How does a binder grip a surface where exposed aromatic rings and small alanines lie among charged side chains? It must cover the nonpolar patches without stranding polar groups away from water. The target here is a VapC family toxin from a type II toxin-antitoxin system of Tetrasphaera, and the binder is a nanobody. All structures and outcomes are computed, and none has been tested by experiment.

Target: MIVDTSALIAILLDESEGAKFSRLIEGDPAPKVSAGTYLETGIVFDARSGGLPGDLDTVLIDHGVSVVAMTAGHAALARAAYGWFGKGTGHPGRLNFGDCLSCALAIDASEPLLFTGEDFRHTDVRDARVEARPG

Starting nanobody: QVQLQESGGGLVQPGGSLRLSCAASGSIGRILIQGWYRQTPGNQRELVATIFIGGVTSYADSLKGRFTISRENAENTVYLQMNSLKPEDTAIYYCKYALLLPNGLYAEYWGQGTQVTVSS

Numbering runs sequentially along each chain, without an antibody scheme. Initially, binder CDR1 and CDR3 cover the target helix bearing A76, A80 and W84, while CDR2 meets the target loop around D124. Each round mutates the baseline, the best design so far.

Problem 1. What do L32F in CDR1 and G55R and S58G in CDR2 do together?

Solution. They are expected to hurt, and the complex cannot be placed reliably. L32 originally rests on target A76, L77 and A80, while G55's backbone and S58 hydrogen-bond to target D124 and H91, respectively. Crowding or a lost bond could be responsible. The start remains the baseline.

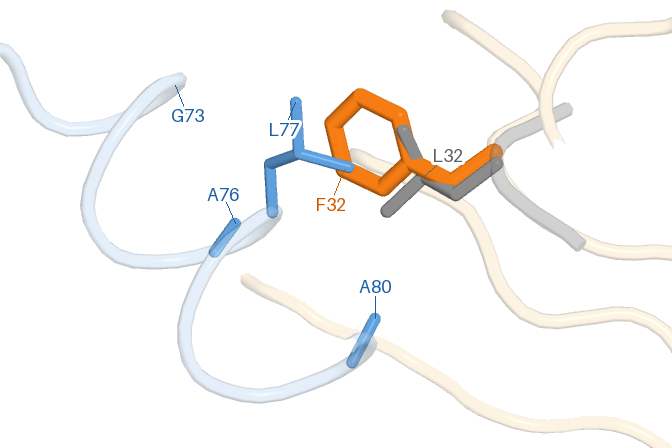
L32F near target A76, L77 and A80, with the old side chain gray, the new one orange and target residues blue. Dashes in these pictures mark polar contacts in a single prediction; some don't hold up in repeat predictions, and the text doesn't count them.

Problem 2. How does L100F in CDR3 fare?

Solution. It underperforms in silico and is dropped. Leucine lies against target A76, whereas phenylalanine yields no dependable binding mode. A rigid ring may fit poorly against this stretch of helix.

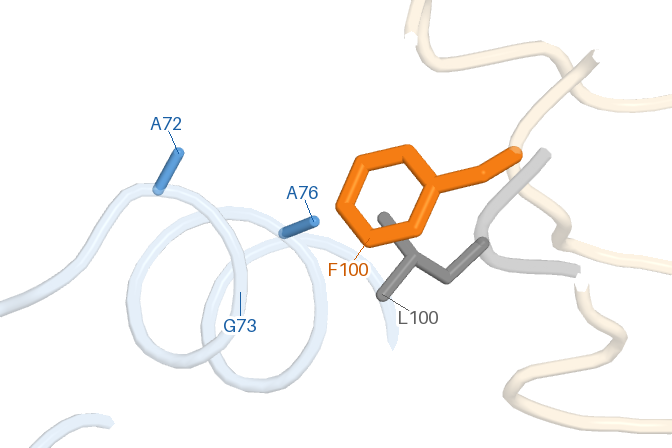
L100F beside target A72, G73 and A76.

Problem 3. What follows from T57K in CDR2?

Solution. It is predicted to boost binding greatly and enters the baseline. T57 has no consistent partner, but K57 hydrogen-bonds through its backbone to target D124, including a backbone-to-backbone bond. Binder L47 and T50 gain target F85, and V56 reaches target I107, while F52 and V56 stop packing on D124. No salt bridge appears, so the benefit probably comes from reseating CDR2.

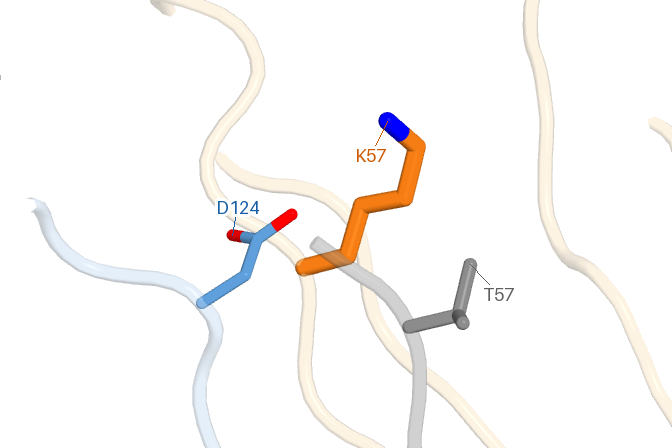
T57K beside target D124.

Problem 4. What about G55R, S58T and Y59R, all in CDR2?

Solution. The calculation strongly disfavors this set, finding no trustworthy pose. In the baseline, G55 only grazes target D124, but S58 fits against target F85, H122 and T123, and both S58 and Y59 hydrogen-bond to H122's backbone. The set may disturb this close pairing and is discarded.

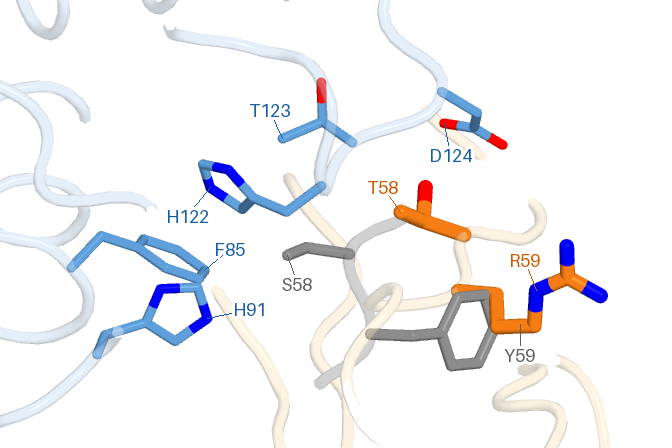
S58T and Y59R, overlaid on the earlier pose, near target F85, H122 and T123.

Problem 5. How do I33V in CDR1 and K96L and Y106F in CDR3 perform?

Solution. They underperform badly in silico, so the baseline stands. I33 and K96 both lean on target W84, and Y106 covers target R79 and A80. Trimming several groups along this helix may loosen the fit, but the variant's placement is too uncertain to tell.

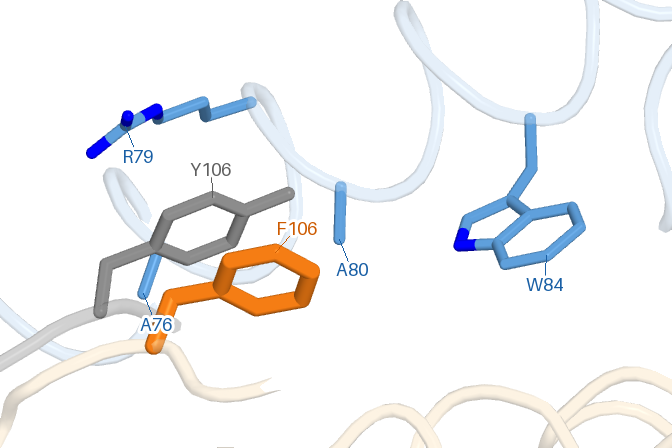
Y106F near target R79, A80 and W84.

Problem 6. What happens with R30W in CDR1, plus K96R and Y106F in CDR3?

Solution. This trio is expected to hurt severely and is set aside. Tryptophan cannot keep R30's salt bridge to target D108, arginine alters the group facing target W84, and phenylalanine lacks Y106's hydroxyl. No credible complex emerges, and no single mutation can be blamed.

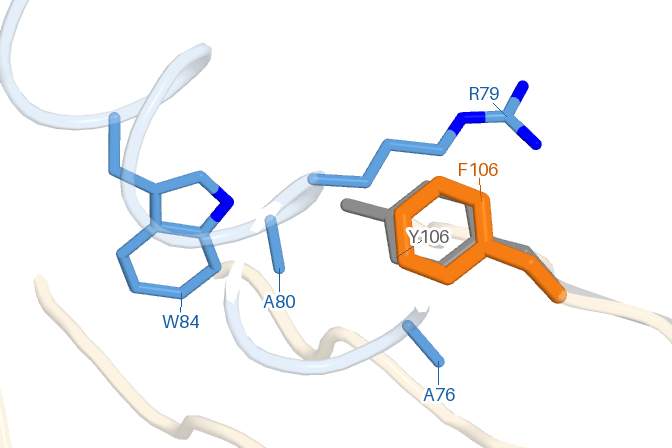
Y106F with target A76, R79 and A80.

Problem 7. What does G54K do in CDR2?

Solution. Predicted binding is essentially unchanged, and the mutation is not kept. Glycine merely brushes target I107, whereas lysine packs against target I107 and D108 and hydrogen-bonds to the latter's backbone. Binder F52 replaces I53 on target L77. The cost of immobilizing a flexible lysine may offset its new contacts.

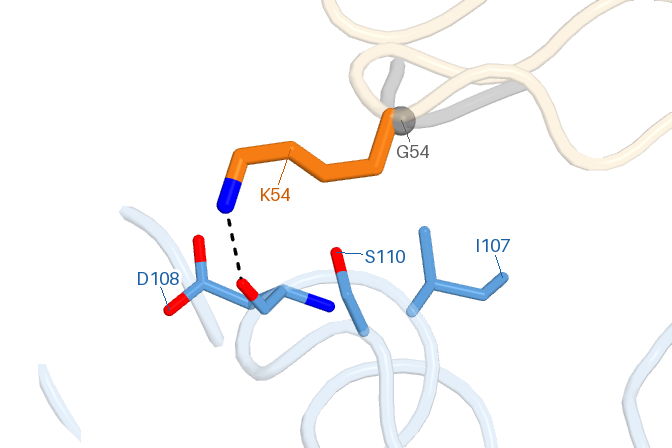
G54K beside target I107, D108 and S110.

Problem 8. What comes of L32R and I33L in CDR1 with Y97I in CDR3?

Solution. They are predicted to diminish binding sharply and are rejected. The nanobody shifts: position 32 leaves target A76 and L77 for a salt bridge with target D124, and position 33 moves from target A80 toward F85. Position 97 still only skims target W84, and binder R30 loses its bridge to target D108. A new ion pair seems poor compensation for leaving the nonpolar patch.

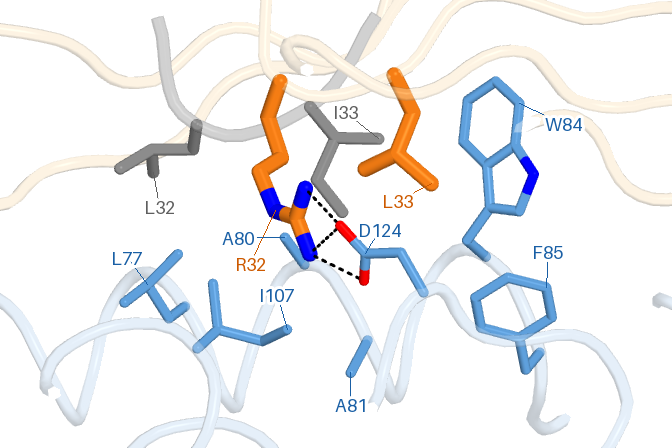
I33L and L32R among target L77, W84, F85 and D124.

Problem 9. How does Y106M in CDR3 compare?

Solution. It is heavily disfavored by the calculation, leaving the baseline intact. Tyrosine lies over target R79 and A80, while the methionine variant finds no convincing placement. A slender, flexible chain may cover that surface less well.

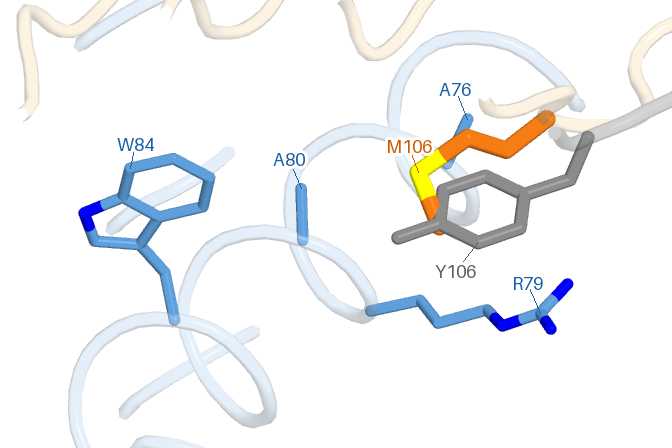
Y106M near target R79 and A80.

Problem 10. What is the effect of Q34A in CDR1?

Solution. The calculation is about neutral, so glutamine stays. Either residue makes only glancing contact with target W84. Binder I33 gains target A81 and L47 gains target W84, but the bonds from binder R30 to target D108 and from binder E108 to target W84 disappear. These changes may roughly cancel.

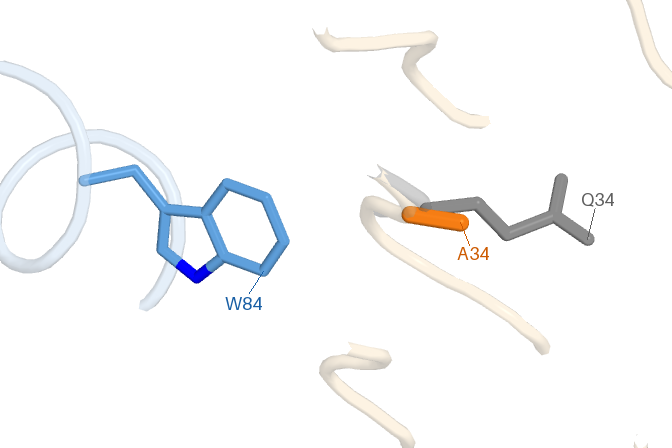
Q34A beside target W84.

Problem 11. What does I33M in CDR1 do alone?

Solution. It is expected to hurt considerably and is not adopted. Isoleucine sits on target A80 and W84, and with methionine the complex is poorly defined. Both are nonpolar, and the contacts do not explain the drop.

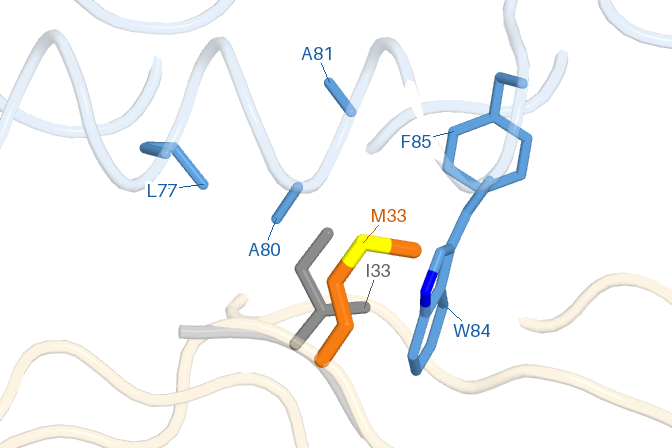
I33M among target L77, A80, A81, W84 and F85.

Problem 12. And I33K at the same position?

Solution. Lysine underperforms by a wide margin in silico, with no reliable pose, and I33 stays. Burying a charge against target A80 and W84 would plausibly be costly.

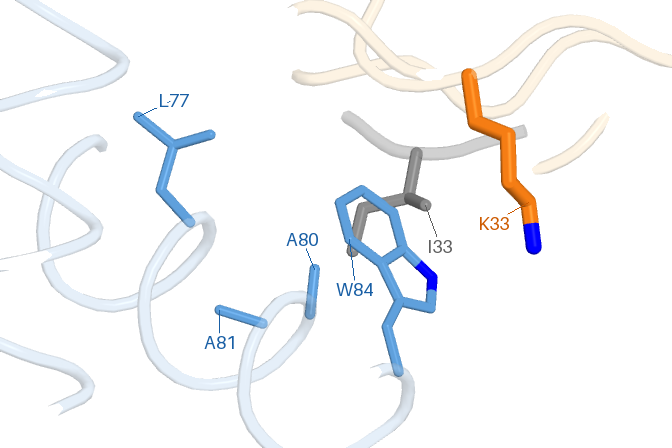
I33K near target A80 and W84.

Problem 13. How do I33Y, S58N and Y97S, one in each CDR, fare?

Solution. They are predicted to diminish binding markedly and are discarded. Larger side chains replace I33 against target A80 and W84, and S58 against target F85, H122 and T123, while Y97 has little contact to lose. Crowding is possible, though no well-defined complex supports that reading.

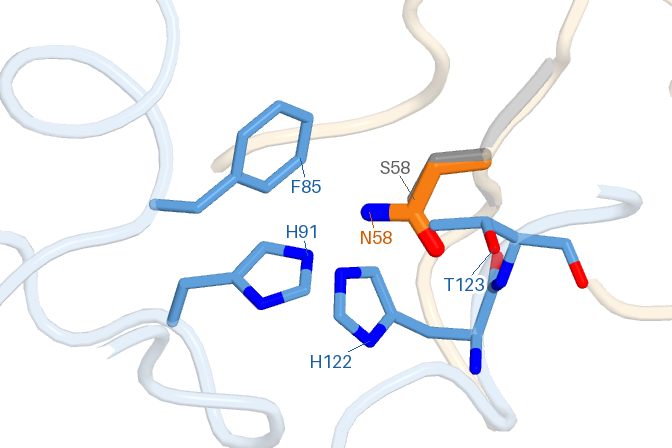
S58N, overlaid on the earlier pose, near target F85, H122 and T123.

Problem 14. What about L100I in CDR3?

Solution. The calculation disfavors it strongly, and leucine is retained. L100 hardly meets target A76 in this baseline, yet its isomer leaves the pose unresolved. Contacts cannot account for this; branching nearer the backbone might alter the loop.

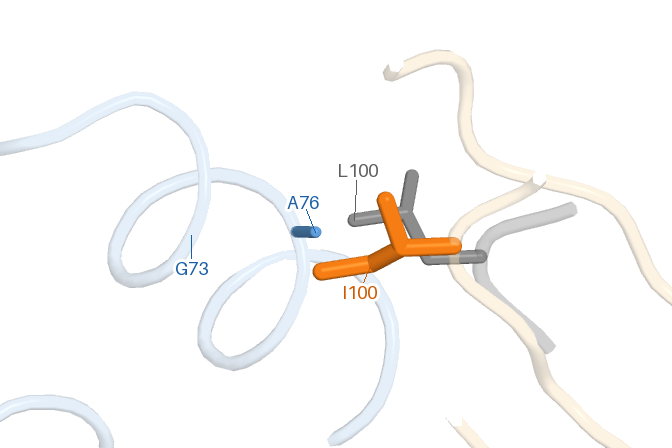
L100I beside target G73 and A76.

Problem 15. What results from I33M in CDR1 with G54K and S58A in CDR2?

Solution. The combination outperforms in silico and becomes the baseline. M33 keeps target A80 and W84 and adds L77, A81 and F85. K54 reaches target I107 and the backbone of D108. A58 gives up serine's bond to target H122 but still fits against target F85 and T123, while binder D61 picks up H122 and L47 gains target W84. Since I33M alone fares badly and G54K alone is neutral, context evidently matters, but S58A is never tested separately.

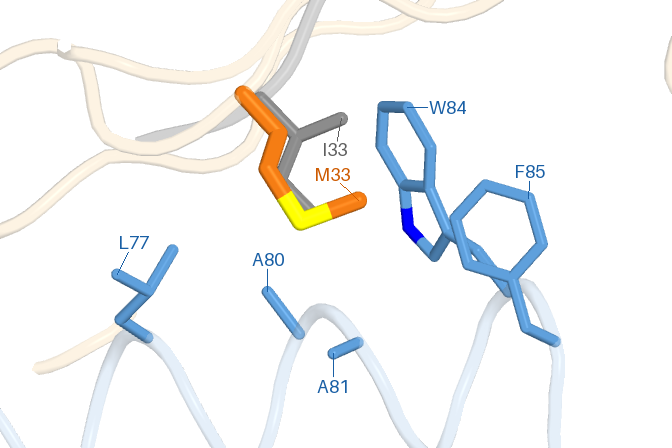
I33M with target L77, A80, A81, W84 and F85.

Problem 16. What do R30D and Q34A in CDR1 and Y106L in CDR3 do?

Solution. Together they are expected to help, and all are carried forward. D30 has no lasting partner, and binder K54 takes over the salt bridge to target D108. A34 stays marginal to target W84, and L106 preserves the packing on target R79 and A80. Binder F52 gains target L77 and L100 gains target G73, while M33 loses target F85 and A98 loses target W84. The gain may come from this redistribution, with no mutation individually credited.

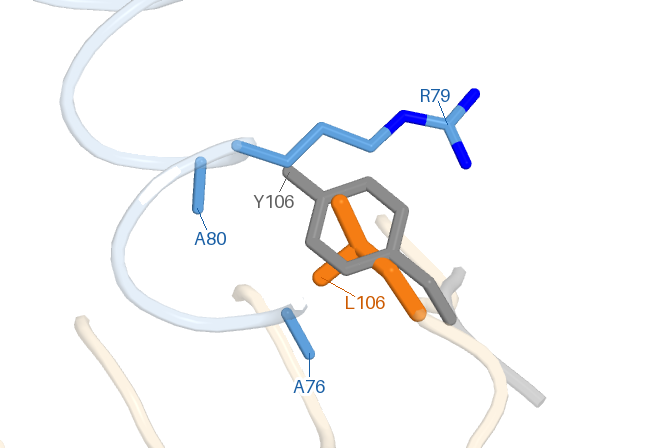
Y106L near target A76, R79 and A80.

Problem 17. How do Y59H in CDR2 and L106D and E108R in CDR3 perform?

Solution. They are predicted to diminish binding steeply, so the baseline holds. H59 keeps the backbone bond to target H122, and D106 trades packing for a salt bridge with target R79. Binder R108 exchanges the hydrogen bond to target W84 for one to R79's backbone, bringing like charges close. Binder M33 and F52 also leave target L77. Repulsion and lost nonpolar cover probably outweigh the new bridge.

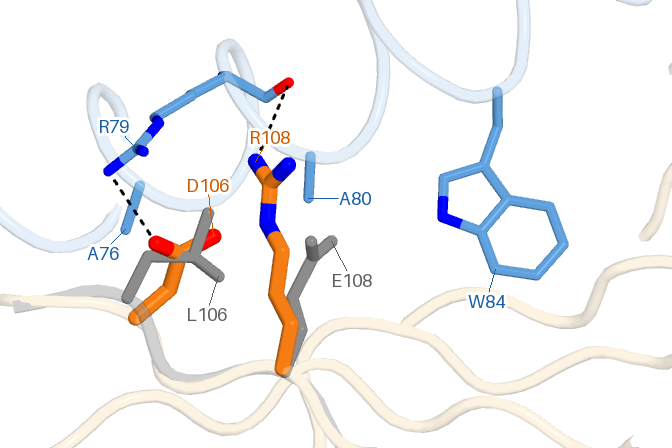
L106D and E108R near target R79, A80 and W84.

The best design comes from round 16 and carries R30D, I33M, Q34A, G54K, T57K, S58A and Y106L. It far outperforms the start in silico, and its interface is confidently predicted.

Final nanobody: QVQLQESGGGLVQPGGSLRLSCAASGSIGDILMAGWYRQTPGNQRELVATIFIKGVKAYADSLKGRFTISRENAENTVYLQMNSLKPEDTAIYYCKYALLLPNGLLAEYWGQGTQVTVSS

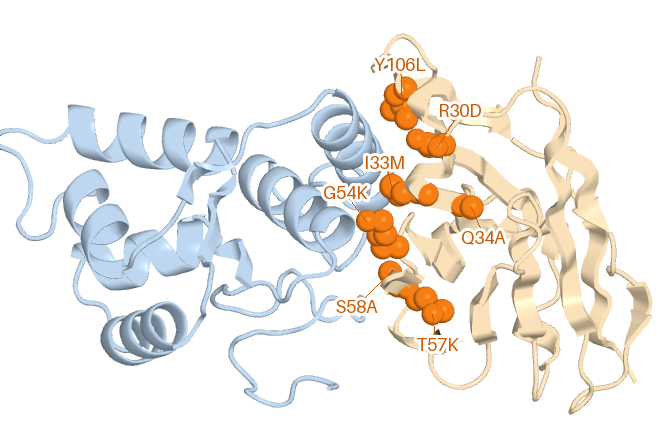
The final complex, with the target pale blue, the binder pale orange and side chains that differ from the start as orange spheres.

For this target, the predictions favor nonpolar cover over the helix from A76 to F85, supplied by binder L32, M33, L47, F52 and L106. Binder T50 and K96 also pack on target W84, and binder E108 hydrogen-bonds to it. Shape matters as well as hydrophobicity: leucine is preferred at 100, and methionine at 33 is favored only alongside other mutations.

In CDR2, the predictions favor backbone pairing of K57 and Y59 with target D124 and H122, with a small residue at 58 between them. T57K is the only mutation favored on its own. Binder V56 covers target I107, and K54 supplies a positive partner for target D108.

The calculations argue against lysine at 33, and against combinations that enlarge 58, put arginine at 55 or 108, or charge the packing positions 32 and 106. New salt bridges appear not to pay when they displace nonpolar contacts.